The starting design is an 81-residue minibinder that lays two helices against a mostly helical face of a protein-serine/threonine kinase from commelinid plants.

Target: MASEPVARAVAEEVARWGGMRQTGVSLRYMMEFGARPTERNLLLSAQFLHKELPIRIARRALDLDSLPFGLSHKPAVLKVRDWYLDSFRDIRYFPEVSNQDDELAFTQMIKMIRVRHTNVVPTMALGVQQLKKDLGGTKAFPSGINEIHQFLDRFYMSRIGIRMLIDLHPTTVR

Starting binder: MSYDIAQLEKNVDNFIKYSSELLGELSEGGKKKFKKYLRRIKKNMMEIMEEILDEMDDEDEREEFEEIIEEIEEDFDEALD

Predicted starting complex, target first:
Amino acid sequence: MASEPVARAVAEEVARWGGMRQTGVSLRYMMEFGARPTERNLLLSAQFLHKELPIRIARRALDLDSLPFGLSHKPAVLKVRDWYLDSFRDIRYFPEVSNQDDELAFTQMIKMIRVRHTNVVPTMALGVQQLKKDLGGTKAFPSGINEIHQFLDRFYMSRIGIRMLIDLHPTTVR
Amino acid sequence: MSYDIAQLEKNVDNFIKYSSELLGELSEGGKKKFKKYLRRIKKNMMEIMEEILDEMDDEDEREEFEEIIEEIEEDFDEALD
């Protein structure tokens, strides 16, 4: 796993794409695509996700690298980070989505990524327990625990954009 | 104009279910911030569904979608409660 080159690529993508998800126009498109899953709309949705998801997934991987008090290096947290890096690569290495066959394959990849990330929250909770054990228990570190939960809240809320894009894409029609 | 109302309902319900589960994992301050964000999403989604409803010609399809919009609004409100 080449974490340093991925982190550099992610920072570059974030700088270029930051702020693109600020309007209700994007939500309108996602809901219309789901409500009218024509061949063209499915293609447009897949093309949109192909460009949009890597940026958001990369931001979450950076968030995981930034967790304080050594939490970012706990085995459970590294496992979650690896899921995000694998998902980033899956989407970035997926070729241009140009036709219905491409769209179907892309959709199957999105379903696989959704499954891969099923256990993010409980695995992050395990990471916190690993940190607590290494630090001698919760009572030895009460102020740090509050900071950790604030970072986790921001991380979990930031994931909602990824989940909204995936959930509104019509994956169950086929 | 062909709409797949069942697909739209399923997609929005999946998002609401995920959002409700996420609320259970957040701190008190995180819950407050996320509920504010979720209310904004609810408003936008409700407005979009009303626009889609206005575009429908089939009376039976419109009646079905009106019921679904009400169910989705109730689901959002339950998650926000």
């Amino acid at each position: 796993m080449a974490s340093e080159p991925v982190a550099r690529a992610v920072a570059e993508e974030v700088a270029r794409w930051g702020g693109m998800r600020q309007t209700g126009v994007s939500l309108r498109y996602m809901m219309e695509f789901g409500a009218r899953p024509t061949e063209r709309n499915l293609l447009l949705s897949a093309q949109f996700l192909h460009k949009e998801l890597p940026i958001r997934i990369a931001r979450r991987a950076l968030d995981l690298d930034s967790l304080p008090f050594g939490l970012s290096h706990k085995p459970a947290v590294l496992k979650v980070r690896d899921w995000y890096l694998d998902s980033f690569r899956d989407i970035r290495y997926f070729p241009e989505v140009s036709n219905q066959d491409d769209e179907l394959a892309f959709t199957q990849m999105i379903k696989m990524i959704r499954v891969r990330h099923t256990n993010v929250v409980p695995t992050m909770a395990l990471g916190v327990q690993q940190l607590k054990k290494d630090l001698g228990g919760t009572k030895a570190f009460p102020s740090g625990i509050n900071e950790i939960h604030q970072f986790l809240d921001r991380f979990y809320m930031s994931r909602i954009g990824i989940r909204m894009l995936i959930d509104l894409h019509p994956t169950t029609v086929r | 104009m062909s709409y797949d109302i069942a697909q739209l309902e399923k997609n929005v319900d999946n998002f609401i279910k995920y959002s409700s589960e996420l609320l259970g994992e957040l701190s008190e301050g995180g819950k407050k911030k996320f509920k504010k964000y979720l209310r904004r999403i609810k408003k936008n989604m409700m407005e979009i569904m009303e626009e889609i409803l206005d575009e429908m010609d089939d009376e039976d399809e419109r009646e079905e979608f009106e019921e679904i919009i009400e169910e989705i609004e109730e689901d959002f409100d339950e998650a926000l409660d």

Binder helix 1 runs along target Y156, I160, M164 and L168, while helix 2 reaches across to target L27, R28 and M31. Every structure and binding outcome here is predicted, and none is measured. Each trial edits the reference, meaning the best binder so far.

Trial 1 combines Y3D and K33F. Y3, in the binder's opening loop, rests on target R36, and K33, in helix 2, on target M157. Swap these in and the binder is predicted to end up much weaker. No reliable pose emerges, so neither edit can be singled out.

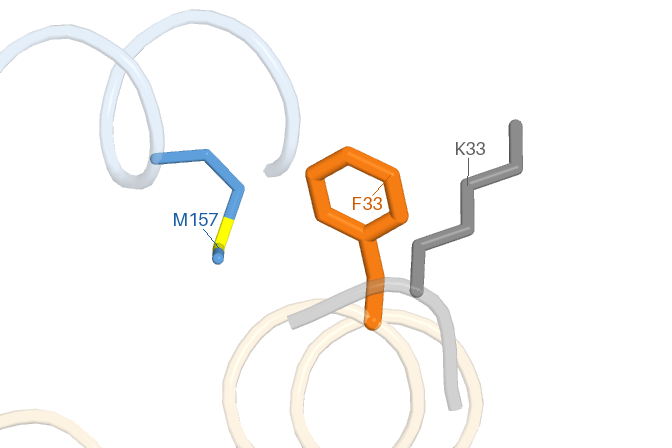
K33F beside target M157, with the old side chain gray, the new one orange and target residues blue. Here and below, any dashes link polar atoms that lie close in one sampled model; the text counts only contacts that most of the models share.

Trial 2 pairs Y3P with N11Y. Y3 touches target R36, and N11, in helix 1, hydrogen bonds to the backbone of target L168. What the pair does to predicted binding is weaken it sharply. The binder finds no convincing placement. Tyrosine may be too long for the asparagine's hydrogen bond, but the proline could equally be responsible.

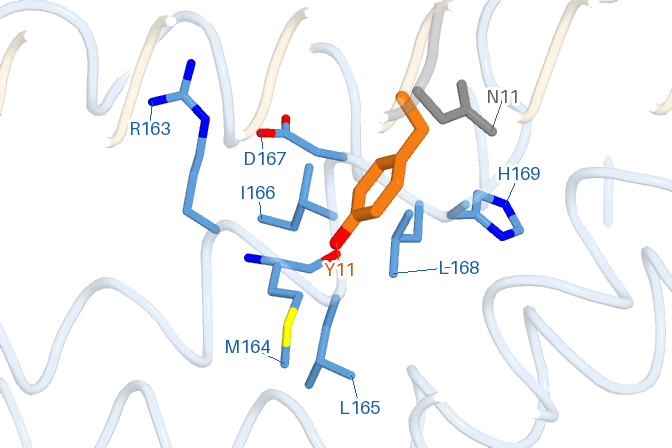
N11Y laid onto the reference pose, near target M164, D167 and L168.

Trial 3 makes F15Y and F34P. F15, in helix 1, contacts target I160 and M164, and F34, in helix 2, contacts target M157 and I160. Computed binding suffers badly, leaving no trustworthy pose. Proline tends to break helices and a hydroxyl is costly to bury, so either could contribute.

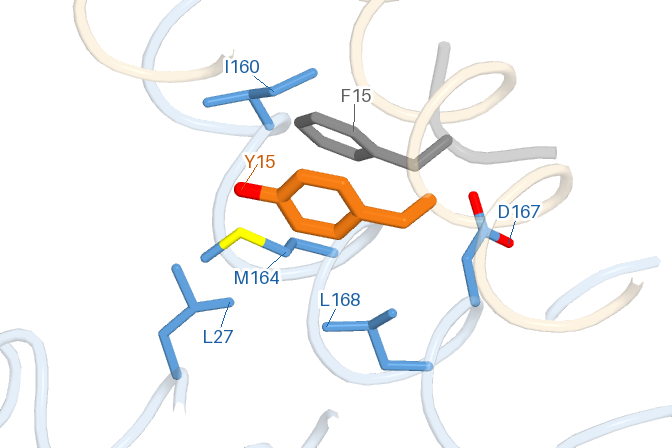
F15Y laid onto the reference pose, near target I160, M164 and D167.

Trial 4 is L22D, replacing a helix 1 leucine that lies against target Y156. This variant is expected to leave the binder far better able to bind, and it becomes the reference. D22 touches target V121 and forms salt bridges with target R159 and R163, while binder Y18 moves its hydrogen bond from target R159 to R114. The likely lesson is that this spot, despite its hydrophobic neighbors, favors a negative charge to meet the arginines.

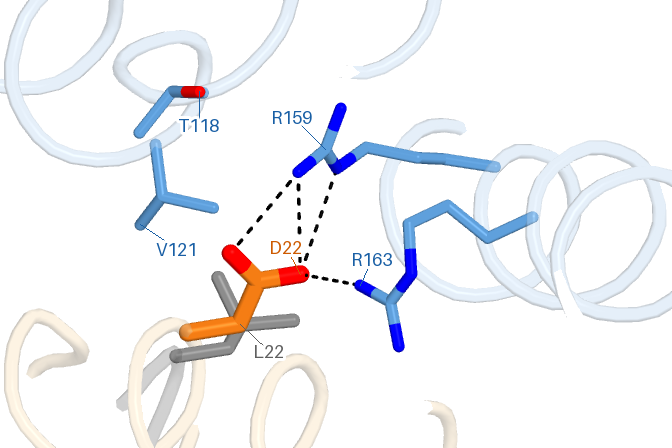
L22D with the old binder laid onto the new pose, near target V121, R159 and R163.

Trial 5 tries L26M in the loop after helix 1, where the leucine touches target V121 and Y156. Modelled binding deteriorates. Methionine keeps Y156 but trades V121 for target D153, and binder Y18 loses its hydrogen bond to target R114. A branched, less flexible side chain may sit better on this nonpolar patch.

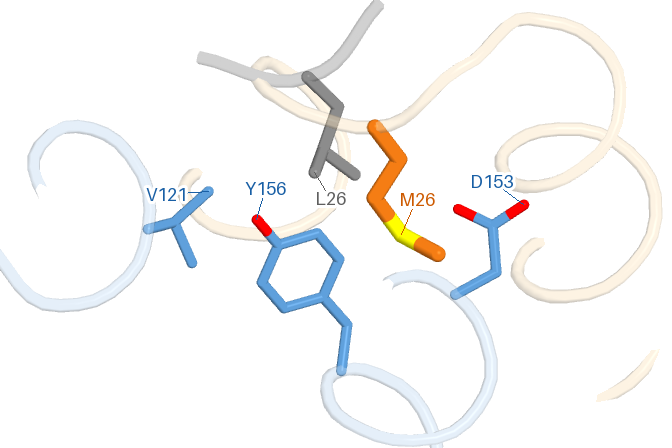
L26M among target V121, D153 and Y156.

Trial 6 combines D4I and I41V. D4, in the opening loop, touches target P37 and makes a backbone hydrogen bond with target A35, while I41, in helix 2, meets target M164. What they do, basically, is reduce predicted binding a lot. With no dependable pose, a disturbed loop cannot be told apart from looser packing around valine.

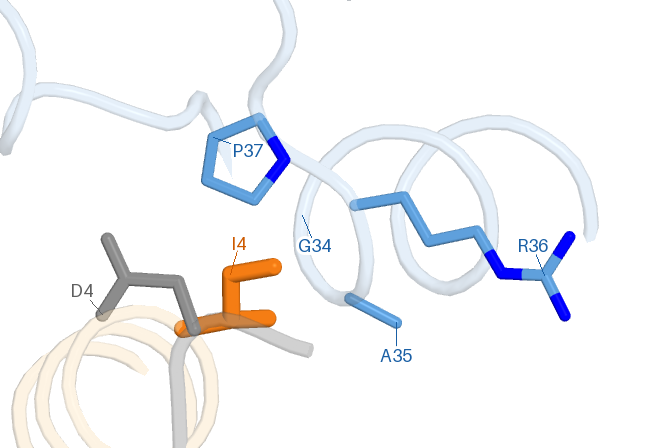
D4I beside target A35, R36 and P37.

Trial 7 is D22F, at the aspartate that touches target V121 and pairs with target R159 and R163. Swap it in and the model gives a much weaker binder. The ring contacts target V121, Y156 and I160, but both salt bridges disappear. Leucine and phenylalanine both trail aspartate, which suggests that charge matters more here than hydrophobic coverage.

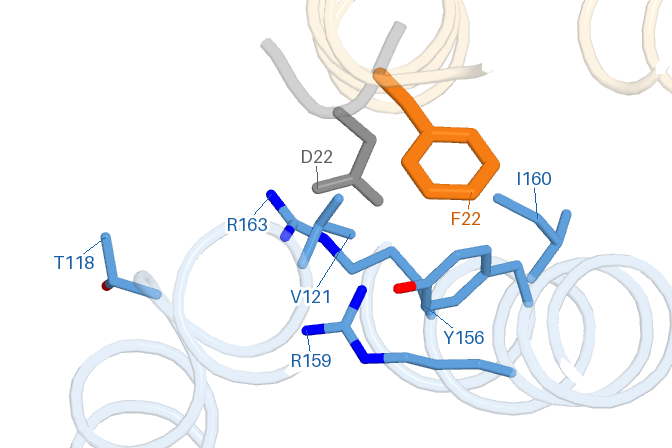
D22F among target V121, Y156, R159, I160 and R163.

Trial 8 makes L8I in helix 1, where leucine sits against target M31 and A35. The computed effect is to weaken binding greatly. Isoleucine keeps A35 but loses M31, and contacts also drop away at binder Q7, F15 and D22. Branching closer to the backbone probably shortens its reach and shifts the helix.

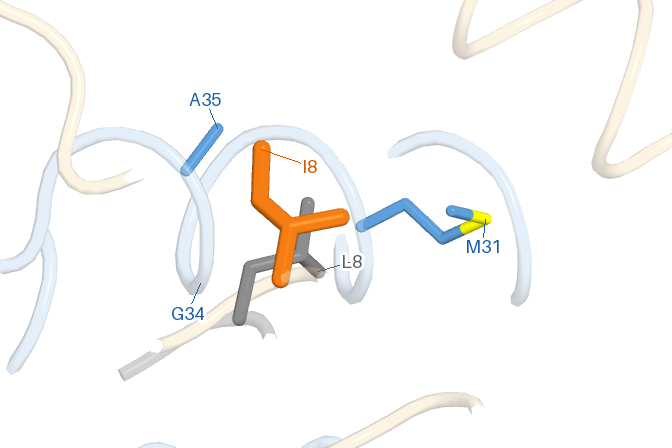
L8I beside target M31, G34 and A35.

Trial 9 is E55Y. This helix 2 glutamate forms a salt bridge with target R28, though it also lies near the like-charged target E32. Predicted binding suffers heavily, and the binder has no well-defined pose. Losing the charge pair may cost more than relieving the repulsion gains.

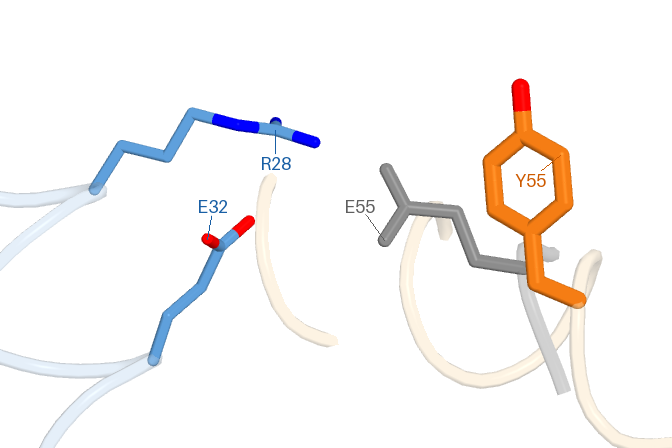
E55Y near target R28 and E32.

Trial 10 pairs Y18H with E51H. Y18, in helix 1, hydrogen bonds to target R114 and touches target R163 and D167, while E51, in helix 2, forms a salt bridge with target R28. The variant is expected to bind about as well as the reference, which stays. H18 keeps R163 and hydrogen bonds to D167, and H51 merely rests on R28. The changes may be individually mild or may cancel.

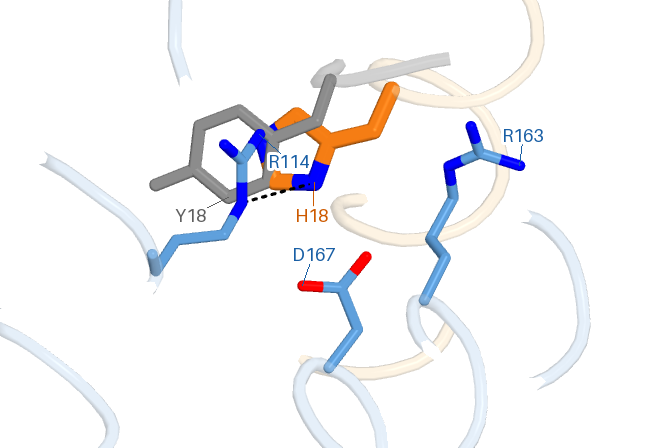
Y18H among target R114, R163 and D167.

Trial 11 makes Y18D and F34I. Y18 contacts target R114, R163 and D167, and F34 now touches only target I160. Modelled binding improves, and both edits carry forward. D18 forms a salt bridge with R114, despite sitting close to the negative D167. I34 contacts target Y156, M157 and I160, and binder L38 also reaches I160. Charge pairing and closer packing are both plausible, but their shares are unknown.

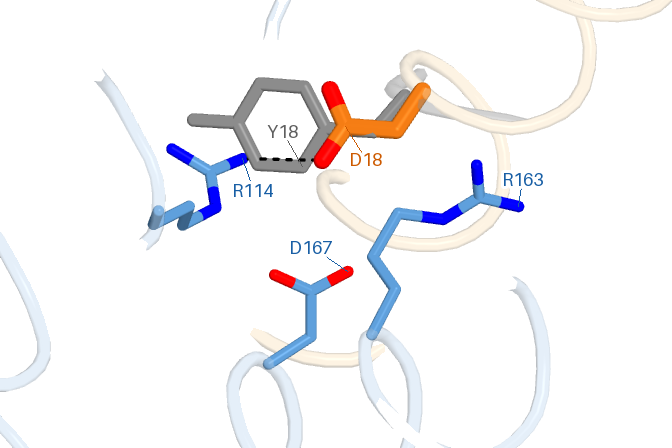
Y18D among target R114, R163 and D167.

Trial 12 combines E25D and I48W. E25, in helix 1, touches target V121 and P122, and I48, in helix 2, touches target L27, R28 and M31. Basically, they leave predicted binding as it was, and neither is kept. D25 holds the same partners, while W48 exchanges L27 for target E32. Gains along helix 1 may offset the packing lost by binder F15, M45 and M49.

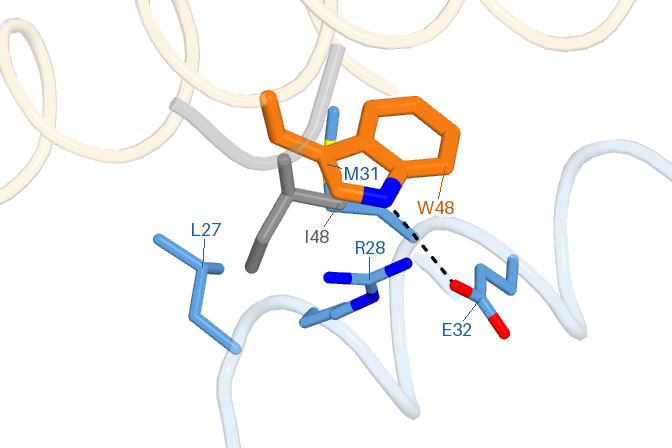
I48W among target L27, R28, M31 and E32.

Trial 13 is F15A, replacing a ring that contacts target I160, M164 and D167. Swap it in and the binder ends up stronger in the prediction, becoming the reference. A15 touches only M164. Binder Q7 gains target P170 and a backbone hydrogen bond to target T171, though binder N11 and S19 lose hydrogen bonds. The salt bridge to target R163 passes from binder D22 to D18. Removing bulk may let helix 1 settle more comfortably.

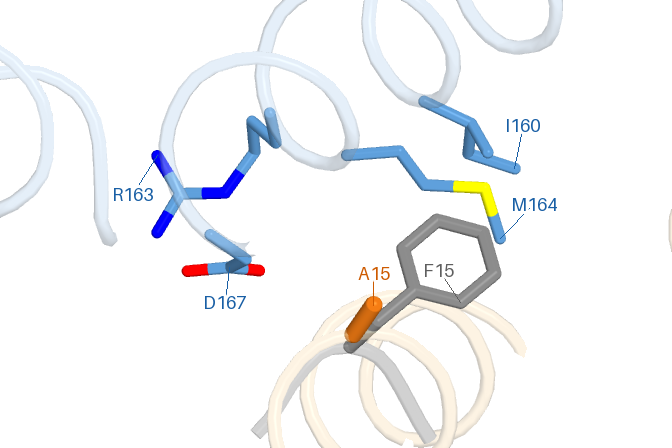
F15A near target I160, R163, M164 and D167.

Trial 14 makes M1D at the binder's N-terminus, which only grazes target R36. The expected effect is to leave binding about as is, so the reference stands. D1 brushes target R36 and T38, probably too loosely for its charge to count.

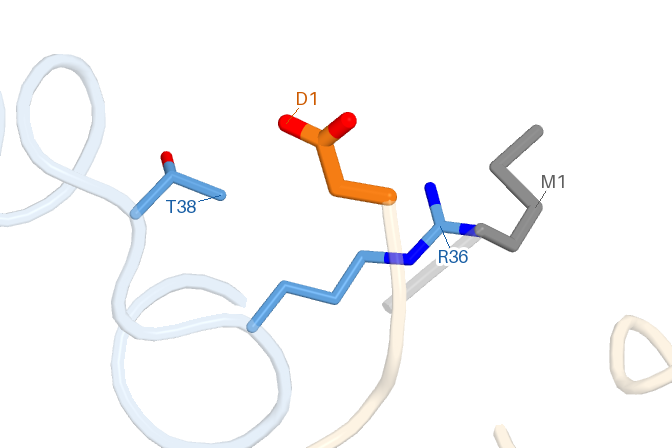
M1D near target R36 and T38.

Trial 15 pairs I41L with E55I in helix 2. I41 meets target M164, and E55 now forms its salt bridge with target R36. Computed binding suffers severely. L41 still touches M164, whereas I55 has no lasting partner. The lost charge is the natural suspect, as with E55Y, although I41L was never tested alone.

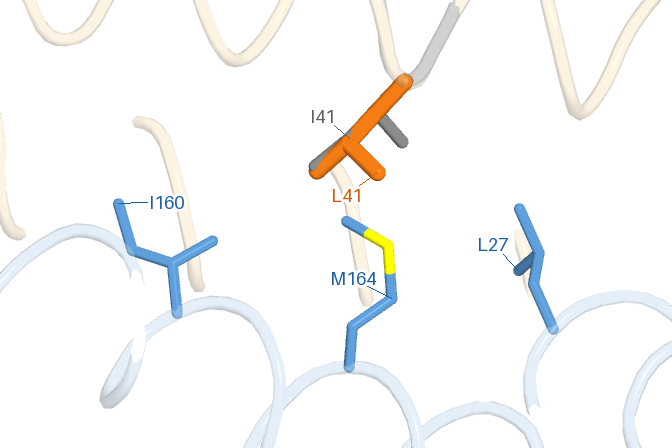
I41L near target L27, I160 and M164.

The best design overall comes from trial 13. It carries F15A, Y18D, L22D and F34I, and is predicted to bind far better than the start.

Final binder: MSYDIAQLEKNVDNAIKDSSEDLGELSEGGKKKIKKYLRRIKKNMMEIMEEILDEMDDEDEREEFEEIIEEIEEDFDEALD

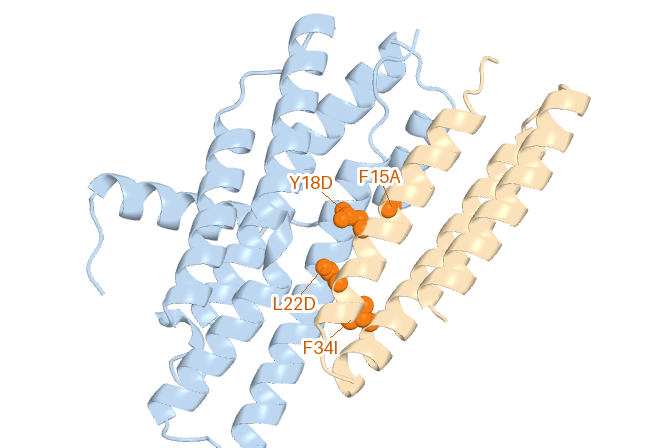
The final complex, with the target pale blue, the binder pale orange and side chains that differ from the start as orange spheres.

For this target, the predictions favor acidic side chains facing its arginines. The clearest case is binder D22 against target R159. Binder E55, which meets target R28 or R36 depending on the design, also looks worth keeping. D18 fits the pattern near target R114 and R163, but arrived together with I34.

The nonpolar contacts seem to depend on shape more than size. The models prefer leucine at binder position 8, near target A35, leucine at 26, against target Y156, and a small alanine at 15, over target M164. In the best design, binder I34, Y37, L38 and I41 cover the target helix from Y156 to M164, and binder M45, I48 and M49 gather around target M31.

The things to avoid are hydrophobic residues at binder 22, uncharged replacements at 55, isoleucine at 8 and methionine at 26. Proline within helix 2 and edits at binder 3 or 4 also deserve caution, although they appear only in paired changes.